The starting design is a 92-residue minibinder that lays two helices against an ESAT-6-like protein from Microbacterium.

Target: MQIKLDPAKHVAFLDEINMSISAIDGELDRLDASVKTLQSAWSGEARDAYRVAQSEWSRSMRELRAFLDHAREGAADAGRKLRAADEGVRGLWG

Starting design: SALKKHEKAMDKHLKAMKKWVKAAEKYVKEAQKLVDVLKDDDSDDDDVEDAYDDLDDAADDLADAIKDSEKARKKLAKAFKKLKKEPKKDND

Predicted complex (target, then binder):
Amino acid sequence: MQIKLDPAKHVAFLDEINMSISAIDGELDRLDASVKTLQSAWSGEARDAYRVAQSEWSRSMRELRAFLDHAREGAADAGRKLRAADEGVRGLWG
Amino acid sequence: SALKKHEKAMDKHLKAMKKWVKAAEKYVKEAQKLVDVLKDDDSDDDDVEDAYDDLDDAADDLADAIKDSEKARKKLAKAFKKLKKEPKKDND
Repeated sequence: MQIKLDPAKHVAFLDEINMSISAIDGELDRLDASVKTLQSAWSGEARDAYRVAQSEWSRSMRELRAFLDHAREGAADAGRKLRAADEGVRGLWG
Repeated sequence: SALKKHEKAMDKHLKAMKKWVKAAEKYVKEAQKLVDVLKDDDSDDDDVEDAYDDLDDAADDLADAIKDSEKARKKLAKAFKKLKKEPKKDND
């Protein structure tokens, strides 16, 4: 039976996801720095209101980084396993 | 105000990134499922095709989430530039 699948497409996509996750980590670092810089430049009521929002964002960023670390590890593992399976299957297919 | 627009854009960007990560986790899970099906001697061609289709569907959903996250990121960058151009206010 002939199977019309393209596992190599998804191996490549898993590699791109892993790189994109690394880029997101860098973006989160830049966002965190930008928020801290803005916070230090203000005073009075504007600073207080922004501090409440910053606290919420900091919590969200911490949660996101934990998810990114998990996703990065999973993507690297799945990519390695799918590549090995594809190379074995591709050898049988021709 | 520029500050309020920046806060809104930040909230939206973080929400889009969370959706991106959730779609990525699902895609990785479907990829692991396909690997398991490929290694299972009891799986037939229909099992492989179904797992691949699920993975391909998850890839499409992830691609959409990536696009939405990039759009939110660009809006945030624009809002940040506008915020840096406006004079700072003390005690509004």

The binder's first helix runs along the target from Trp42 and Tyr50, past Trp57 and Leu64, to Ala85. Its second helix covers the target's His10 and Phe13 at one end and Leu31 and Leu38 at the other. All structures and binding outcomes here are computed, not measured. Each design mutates the template, the best binder so far, and is compared with it.

Problem: What does arginine in place of Val28 do?

Solution: Predicted affinity falls. Val28 rests against the target's Gly74 and Ala75, and the mutant has no reliable pose. A long, charged side chain probably fits poorly so near the target's backbone.

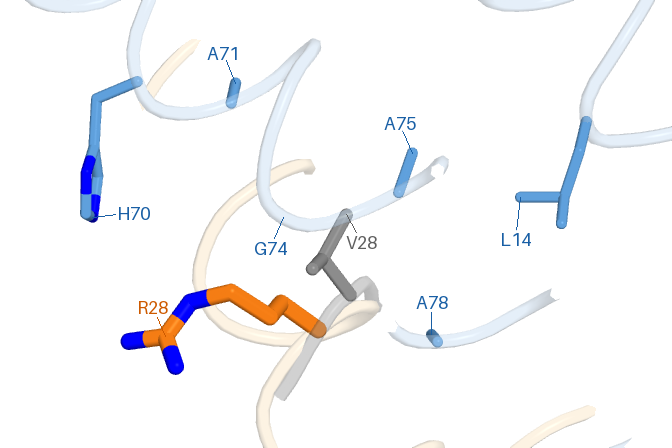
Arginine at 28 near the target's Gly74 and Ala75, with the old side chain gray, the new one orange and target residues blue. These views use one predicted model apiece and draw its polar contacts as dashes; a bond that most other predictions lack is treated as absent in the text.

Problem: How do alanine in place of Gln32 and threonine in place of Asp56 fare?

Solution: They are predicted to weaken binding greatly. Gln32 touches the target's Ala78, while Asp56 meets its His10 and forms a salt bridge with its Lys9. Losing that charge pair may matter, but the new placement is uncertain and neither mutation is tested alone.

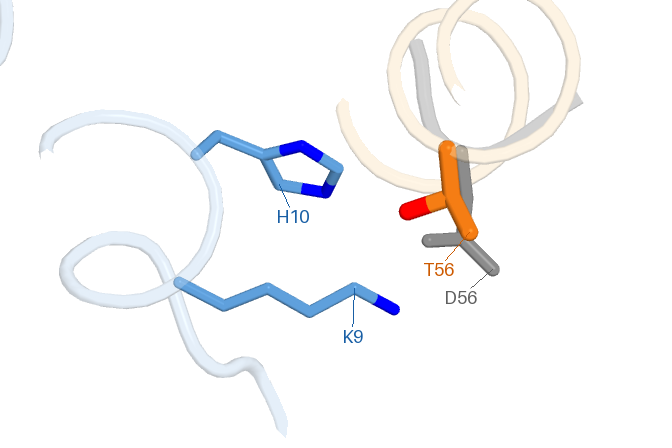
Threonine at 56, overlaid on the template's pose, with the target's Lys9 and His10.

Problem: What about leucine in place of Val28 and lysine in place of Phe80?

Solution: This is a poorer predicted binder. Leu28 trades the target's Gly74 for Ala71. Lys80 hydrogen-bonds to the target's Ser34 but gives up phenylalanine's packing on Leu38, possibly a bad exchange.

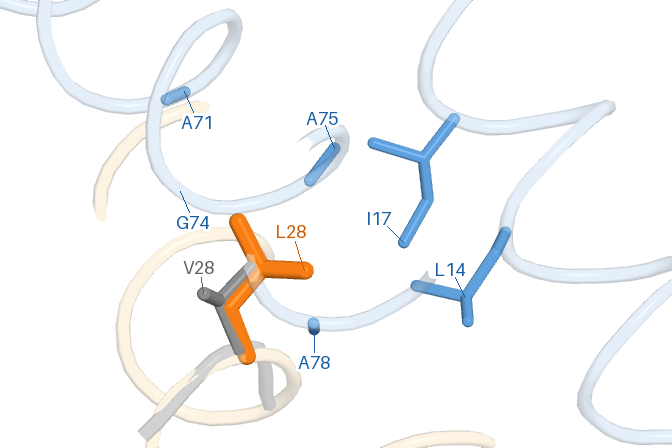
Leucine at 28 near the target's Ala71, Gly74 and Ala75.

Problem: What follows from leucine in place of Asp56 and lysine in place of Asp92?

Solution: Predicted affinity falls steeply. No dependable pose emerges. The binder's terminal Asp92 has no lasting contact to lose, so suspicion leans toward position 56, where leucine cannot pair with the target's Lys9.

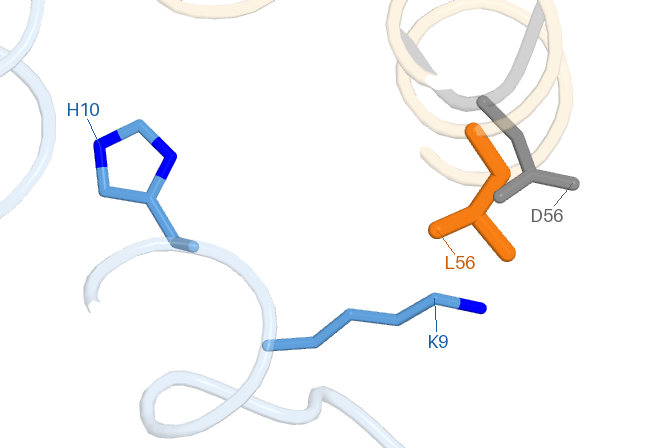
Leucine at 56 with the target's Lys9 and His10.

Problem: Consider leucine in place of Met10 and phenylalanine in place of Tyr27. What happens?

Solution: The design is far less likely to bind, by the model. Met10 lies against the target's Trp57, and Tyr27 hydrogen-bonds to the target's His10 through a hydroxyl that phenylalanine lacks. With the pose unresolved, either could be responsible.

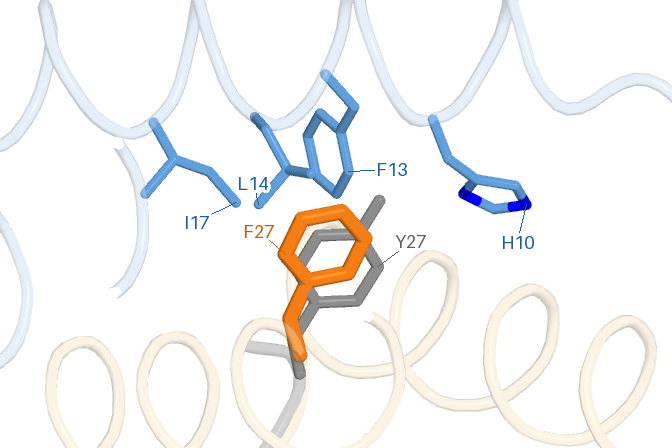
Phenylalanine at 27, overlaid on the template's pose, near the target's His10 and Phe13.

Problem: And leucine in place of Met10 alone?

Solution: It too is predicted to weaken binding sharply. Again no pose is convincing. Flexible, unbranched methionine may fit against the target's Trp57 in a way leucine cannot. This mutation could account for the previous result, leaving Tyr27's role open.

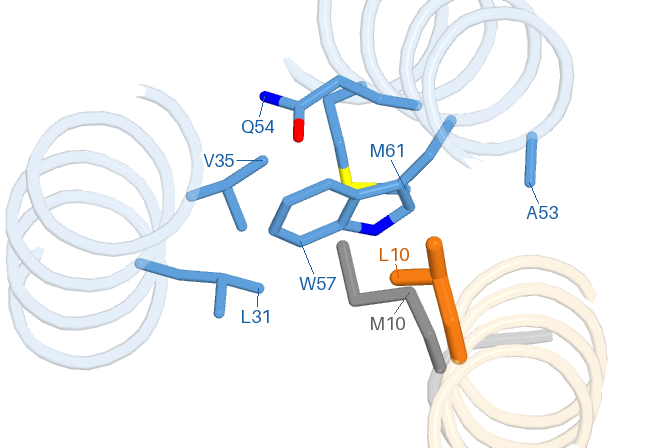
Leucine at 10 near the target's Ala53, Gln54 and Trp57.

Problem: What does asparagine in place of His13 do?

Solution: Predicted affinity rises, and this becomes the template. Histidine only grazes the target's Glu27 and Leu31, whereas asparagine hydrogen-bonds to its Trp57. The binder's Met10 also gains the target's Ala53 and Gln54, suggesting a snugger fit despite some packing lost elsewhere.

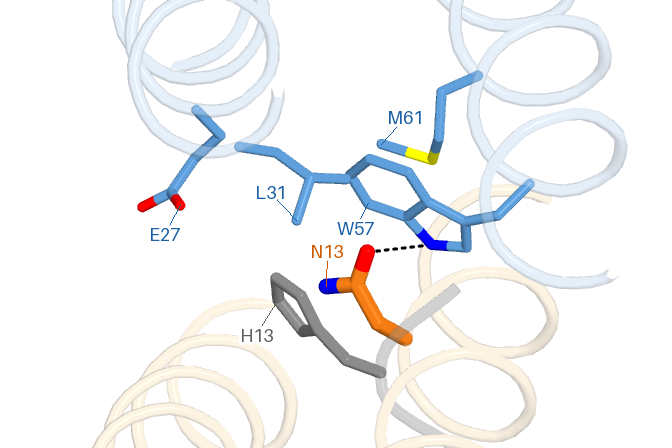
Asparagine at 13 near the target's Glu27, Leu31 and Trp57.

Problem: On this template, how do leucines in place of Met10 and Val21 fare?

Solution: They make a much poorer predicted binder. Leu10 keeps the target's Trp57 but loses Ala53 and Gln54, and Leu21 keeps its Phe67 but loses Leu64 and Leu68. The hydrogen bond from the binder's Asn13 also goes. Larger or more branched evidently need not mean better packed.

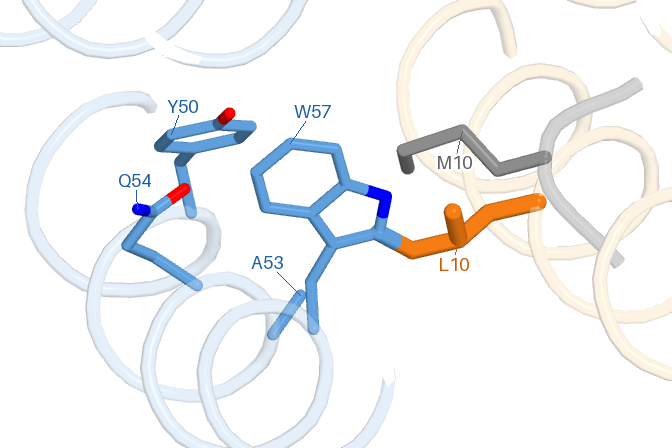
Leucine at 10 with the target's Tyr50, Ala53, Gln54 and Trp57.

Problem: What about leucine in place of Met17?

Solution: Predicted affinity drops. Methionine reaches the target's Ile24, Met61, Leu64 and Leu68, while leucine retains only Leu64. This hydrophobic pocket seems to need the longer side chain.

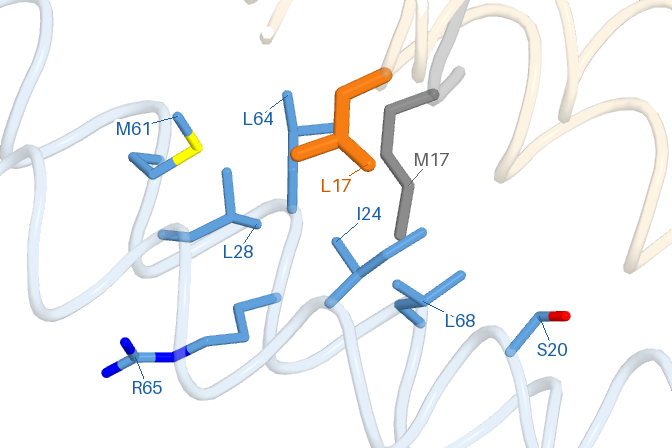
Leucine at 17 among the target's Ile24, Met61, Leu64 and Leu68.

Problem: What comes of valine in place of Asp56 and isoleucine in place of Leu76?

Solution: By the model, binding becomes much less likely. In this template Asp56 only brushes the target's Lys9, and Leu76 leans on its Trp57. Both replacements branch near the backbone, which helices tend to disfavor, but without a trustworthy pose the cause is unclear.

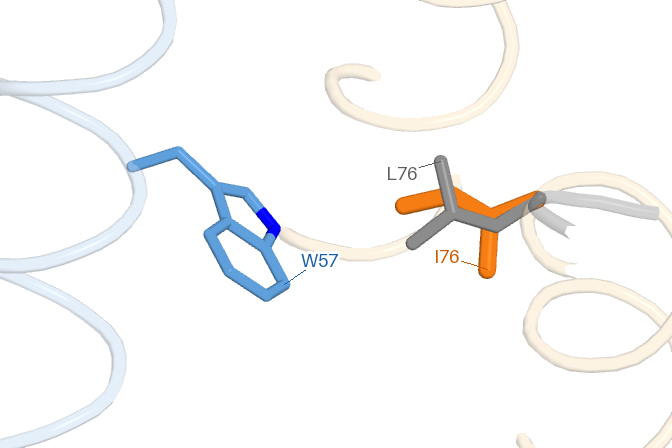
Isoleucine at 76, overlaid on the template's pose, with the target's Trp57.

Problem: How do arginine in place of Ala63 and aspartate in place of Phe80 fare?

Solution: The pair is predicted to weaken binding considerably. Arg63 keeps alanine's contact with the target's Phe13, but Asp80 loses the target's Leu38 and scarcely reaches Ser34, and the binder shifts. A short, charged side chain probably cannot cover this hydrophobic patch.

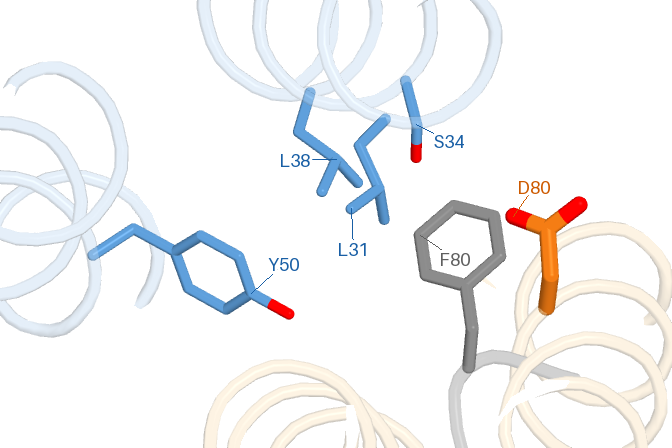
Aspartate at 80 near the target's Leu31, Ser34 and Leu38.

Problem: What happens with phenylalanine in place of Trp20 and leucine in place of Ala31?

Solution: Predicted affinity rises greatly, and both mutations enter the template. Phe20 gives up the target's Glu16 but keeps Ile17, Ser20 and Leu68. Where alanine hardly reaches the target, Leu31 settles on its Ala75 and Ala78. Filling that gap plausibly helps, though the credit cannot be divided.

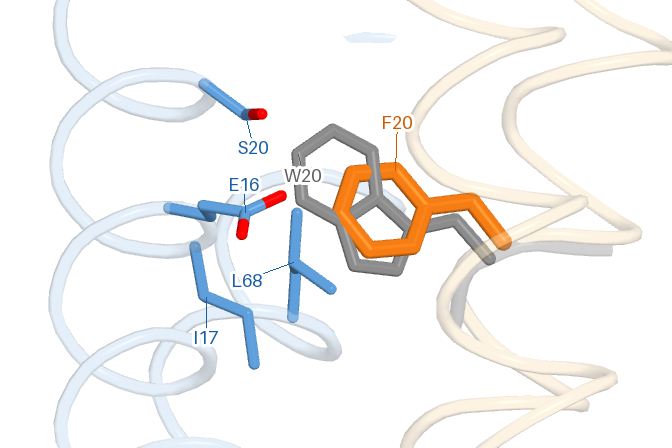
Phenylalanine at 20 with the target's Glu16, Ile17, Ser20 and Leu68.

Problem: What about isoleucine in place of Leu38 and leucine in place of Ala59?

Solution: The result is a poorer predicted binder. Ile38 exchanges the target's Asp86 for Leu92, and Leu59 adds the target's Leu5. Meanwhile the binder's Tyr27 leaves the target's Phe13, and Asp56 loses a hydrogen bond to the target's backbone, perhaps through crowding.

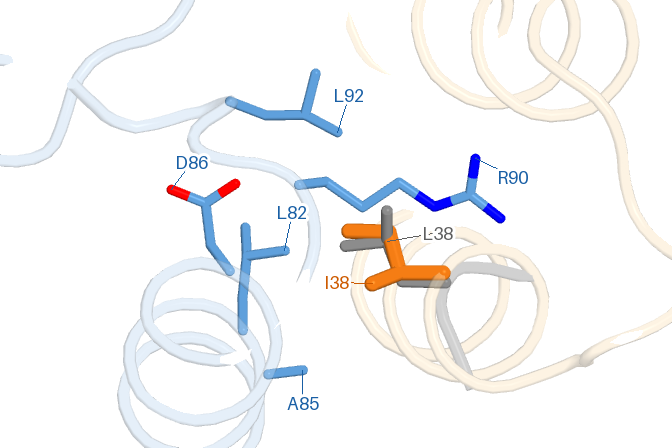
Isoleucine at 38 near the target's Ala85, Asp86, Arg90 and Leu92.

Problem: What do phenylalanine in place of Lys39 and serine in place of Tyr52 do?

Solution: Predicted affinity holds about level, so the template stays. Phe39 touches the target's Ala85, as lysine does. Ser52 abandons tyrosine's contacts with the target's Ile3, Leu92 and Trp93 but hydrogen-bonds to its Lys4 backbone. A new salt bridge from the binder's Asp60 to the target's Lys9 may help offset the loss.

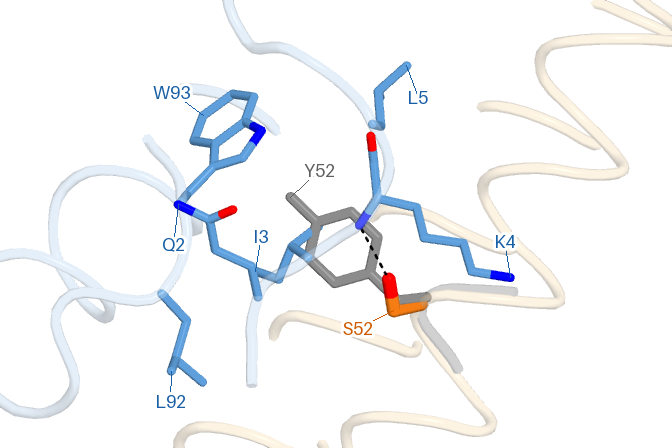
Serine at 52 near the target's Ile3, Lys4, Leu92 and Trp93.

Problem: How do arginine in place of Asn13 and phenylalanine in place of Leu76 fare?

Solution: They are predicted to strengthen binding, and both join the template. Arg13 replaces the hydrogen bond to the target's Trp57 with packing on Trp57 and Met61 and a salt bridge to Glu27. Phe76, like leucine, contacts the target's Glu27 and Trp57. Arginine's long stem and charged tip seem well suited here, though its effect is not isolated.

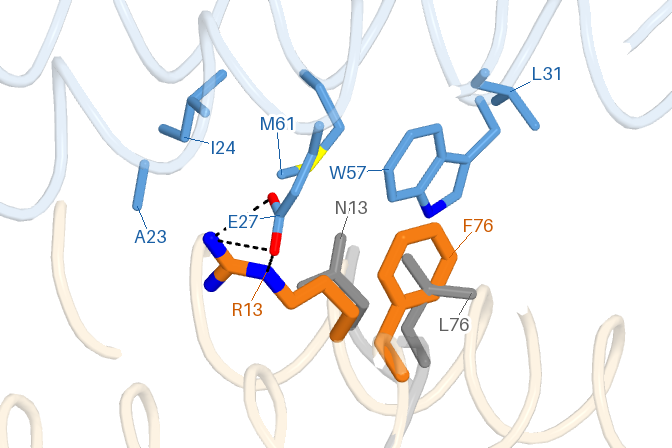
Arginine at 13 and phenylalanine at 76 near the target's Glu27, Trp57 and Met61.

Problem: What follows from alanine in place of Glu25 and methionine in place of Leu55?

Solution: The model finds binding about as likely as before, and neither is kept. Position 25 only skims the target either way. Met55 loses leucine's contact with the target's Leu5, which may therefore matter little.

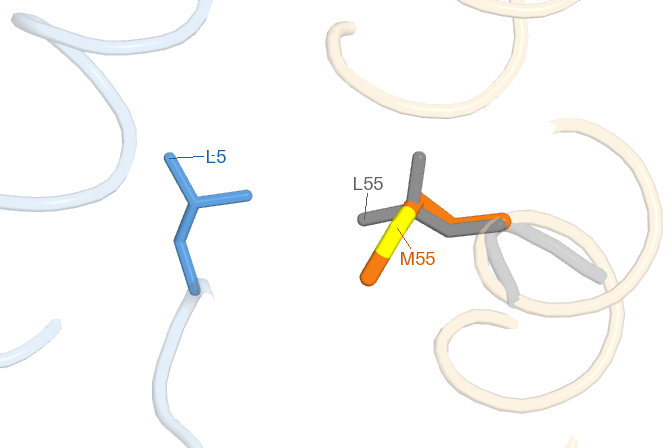
Methionine at 55 with the target's Leu5.

Problem: What does isoleucine in place of Leu34 do?

Solution: Predicted affinity is essentially unchanged, as is the template. Both side chains rest on the target's Leu82, which appears to accept either shape.

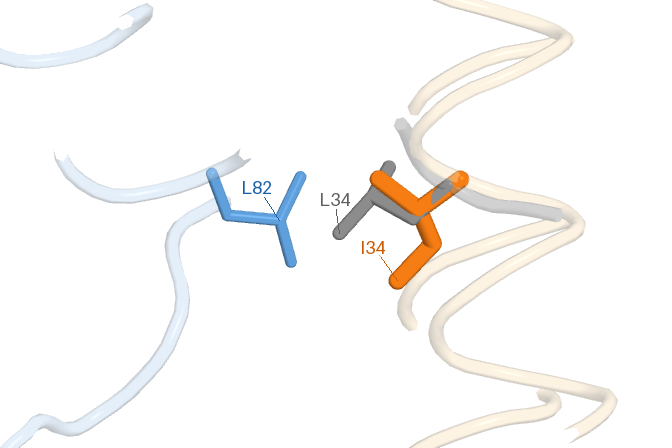
Isoleucine at 34 with the target's Leu82.

The best design carries Arg13, Phe20, Leu31 and Phe76. It is a far better predicted binder than the start, with a confidently modelled interface.

Final design: SALKKHEKAMDKRLKAMKKFVKAAEKYVKELQKLVDVLKDDDSDDDDVEDAYDDLDDAADDLADAIKDSEKARKKFAKAFKKLKKEPKKDND

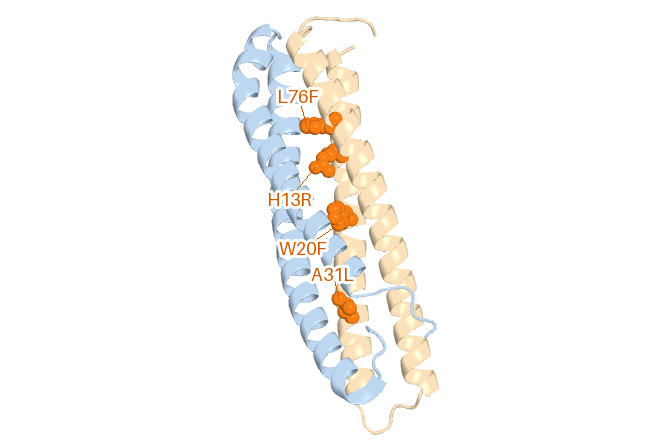
The final complex, target pale blue and binder pale orange, with side chains that differ from the start as orange spheres.

The predictions favor a long hydrophobic interface with a few well-placed polar groups. On the binder, they favor methionine at 10 against the target's Trp57 and at 17 near its Ile24 and Met61; leucine does worse at both. Position 13 suits a side chain that engages the target's Trp57, with arginine also pairing with Glu27. Mutations tested in pairs support phenylalanine at 20, 76 and 80, valine at 21 and leucine at 31. Positions 25, 34, 39, 52 and 55 tolerate the changes tried. The predictions argue against side chains larger than valine at 28 and, less certainly, against placing a charge at 80 or giving up aspartate at 56.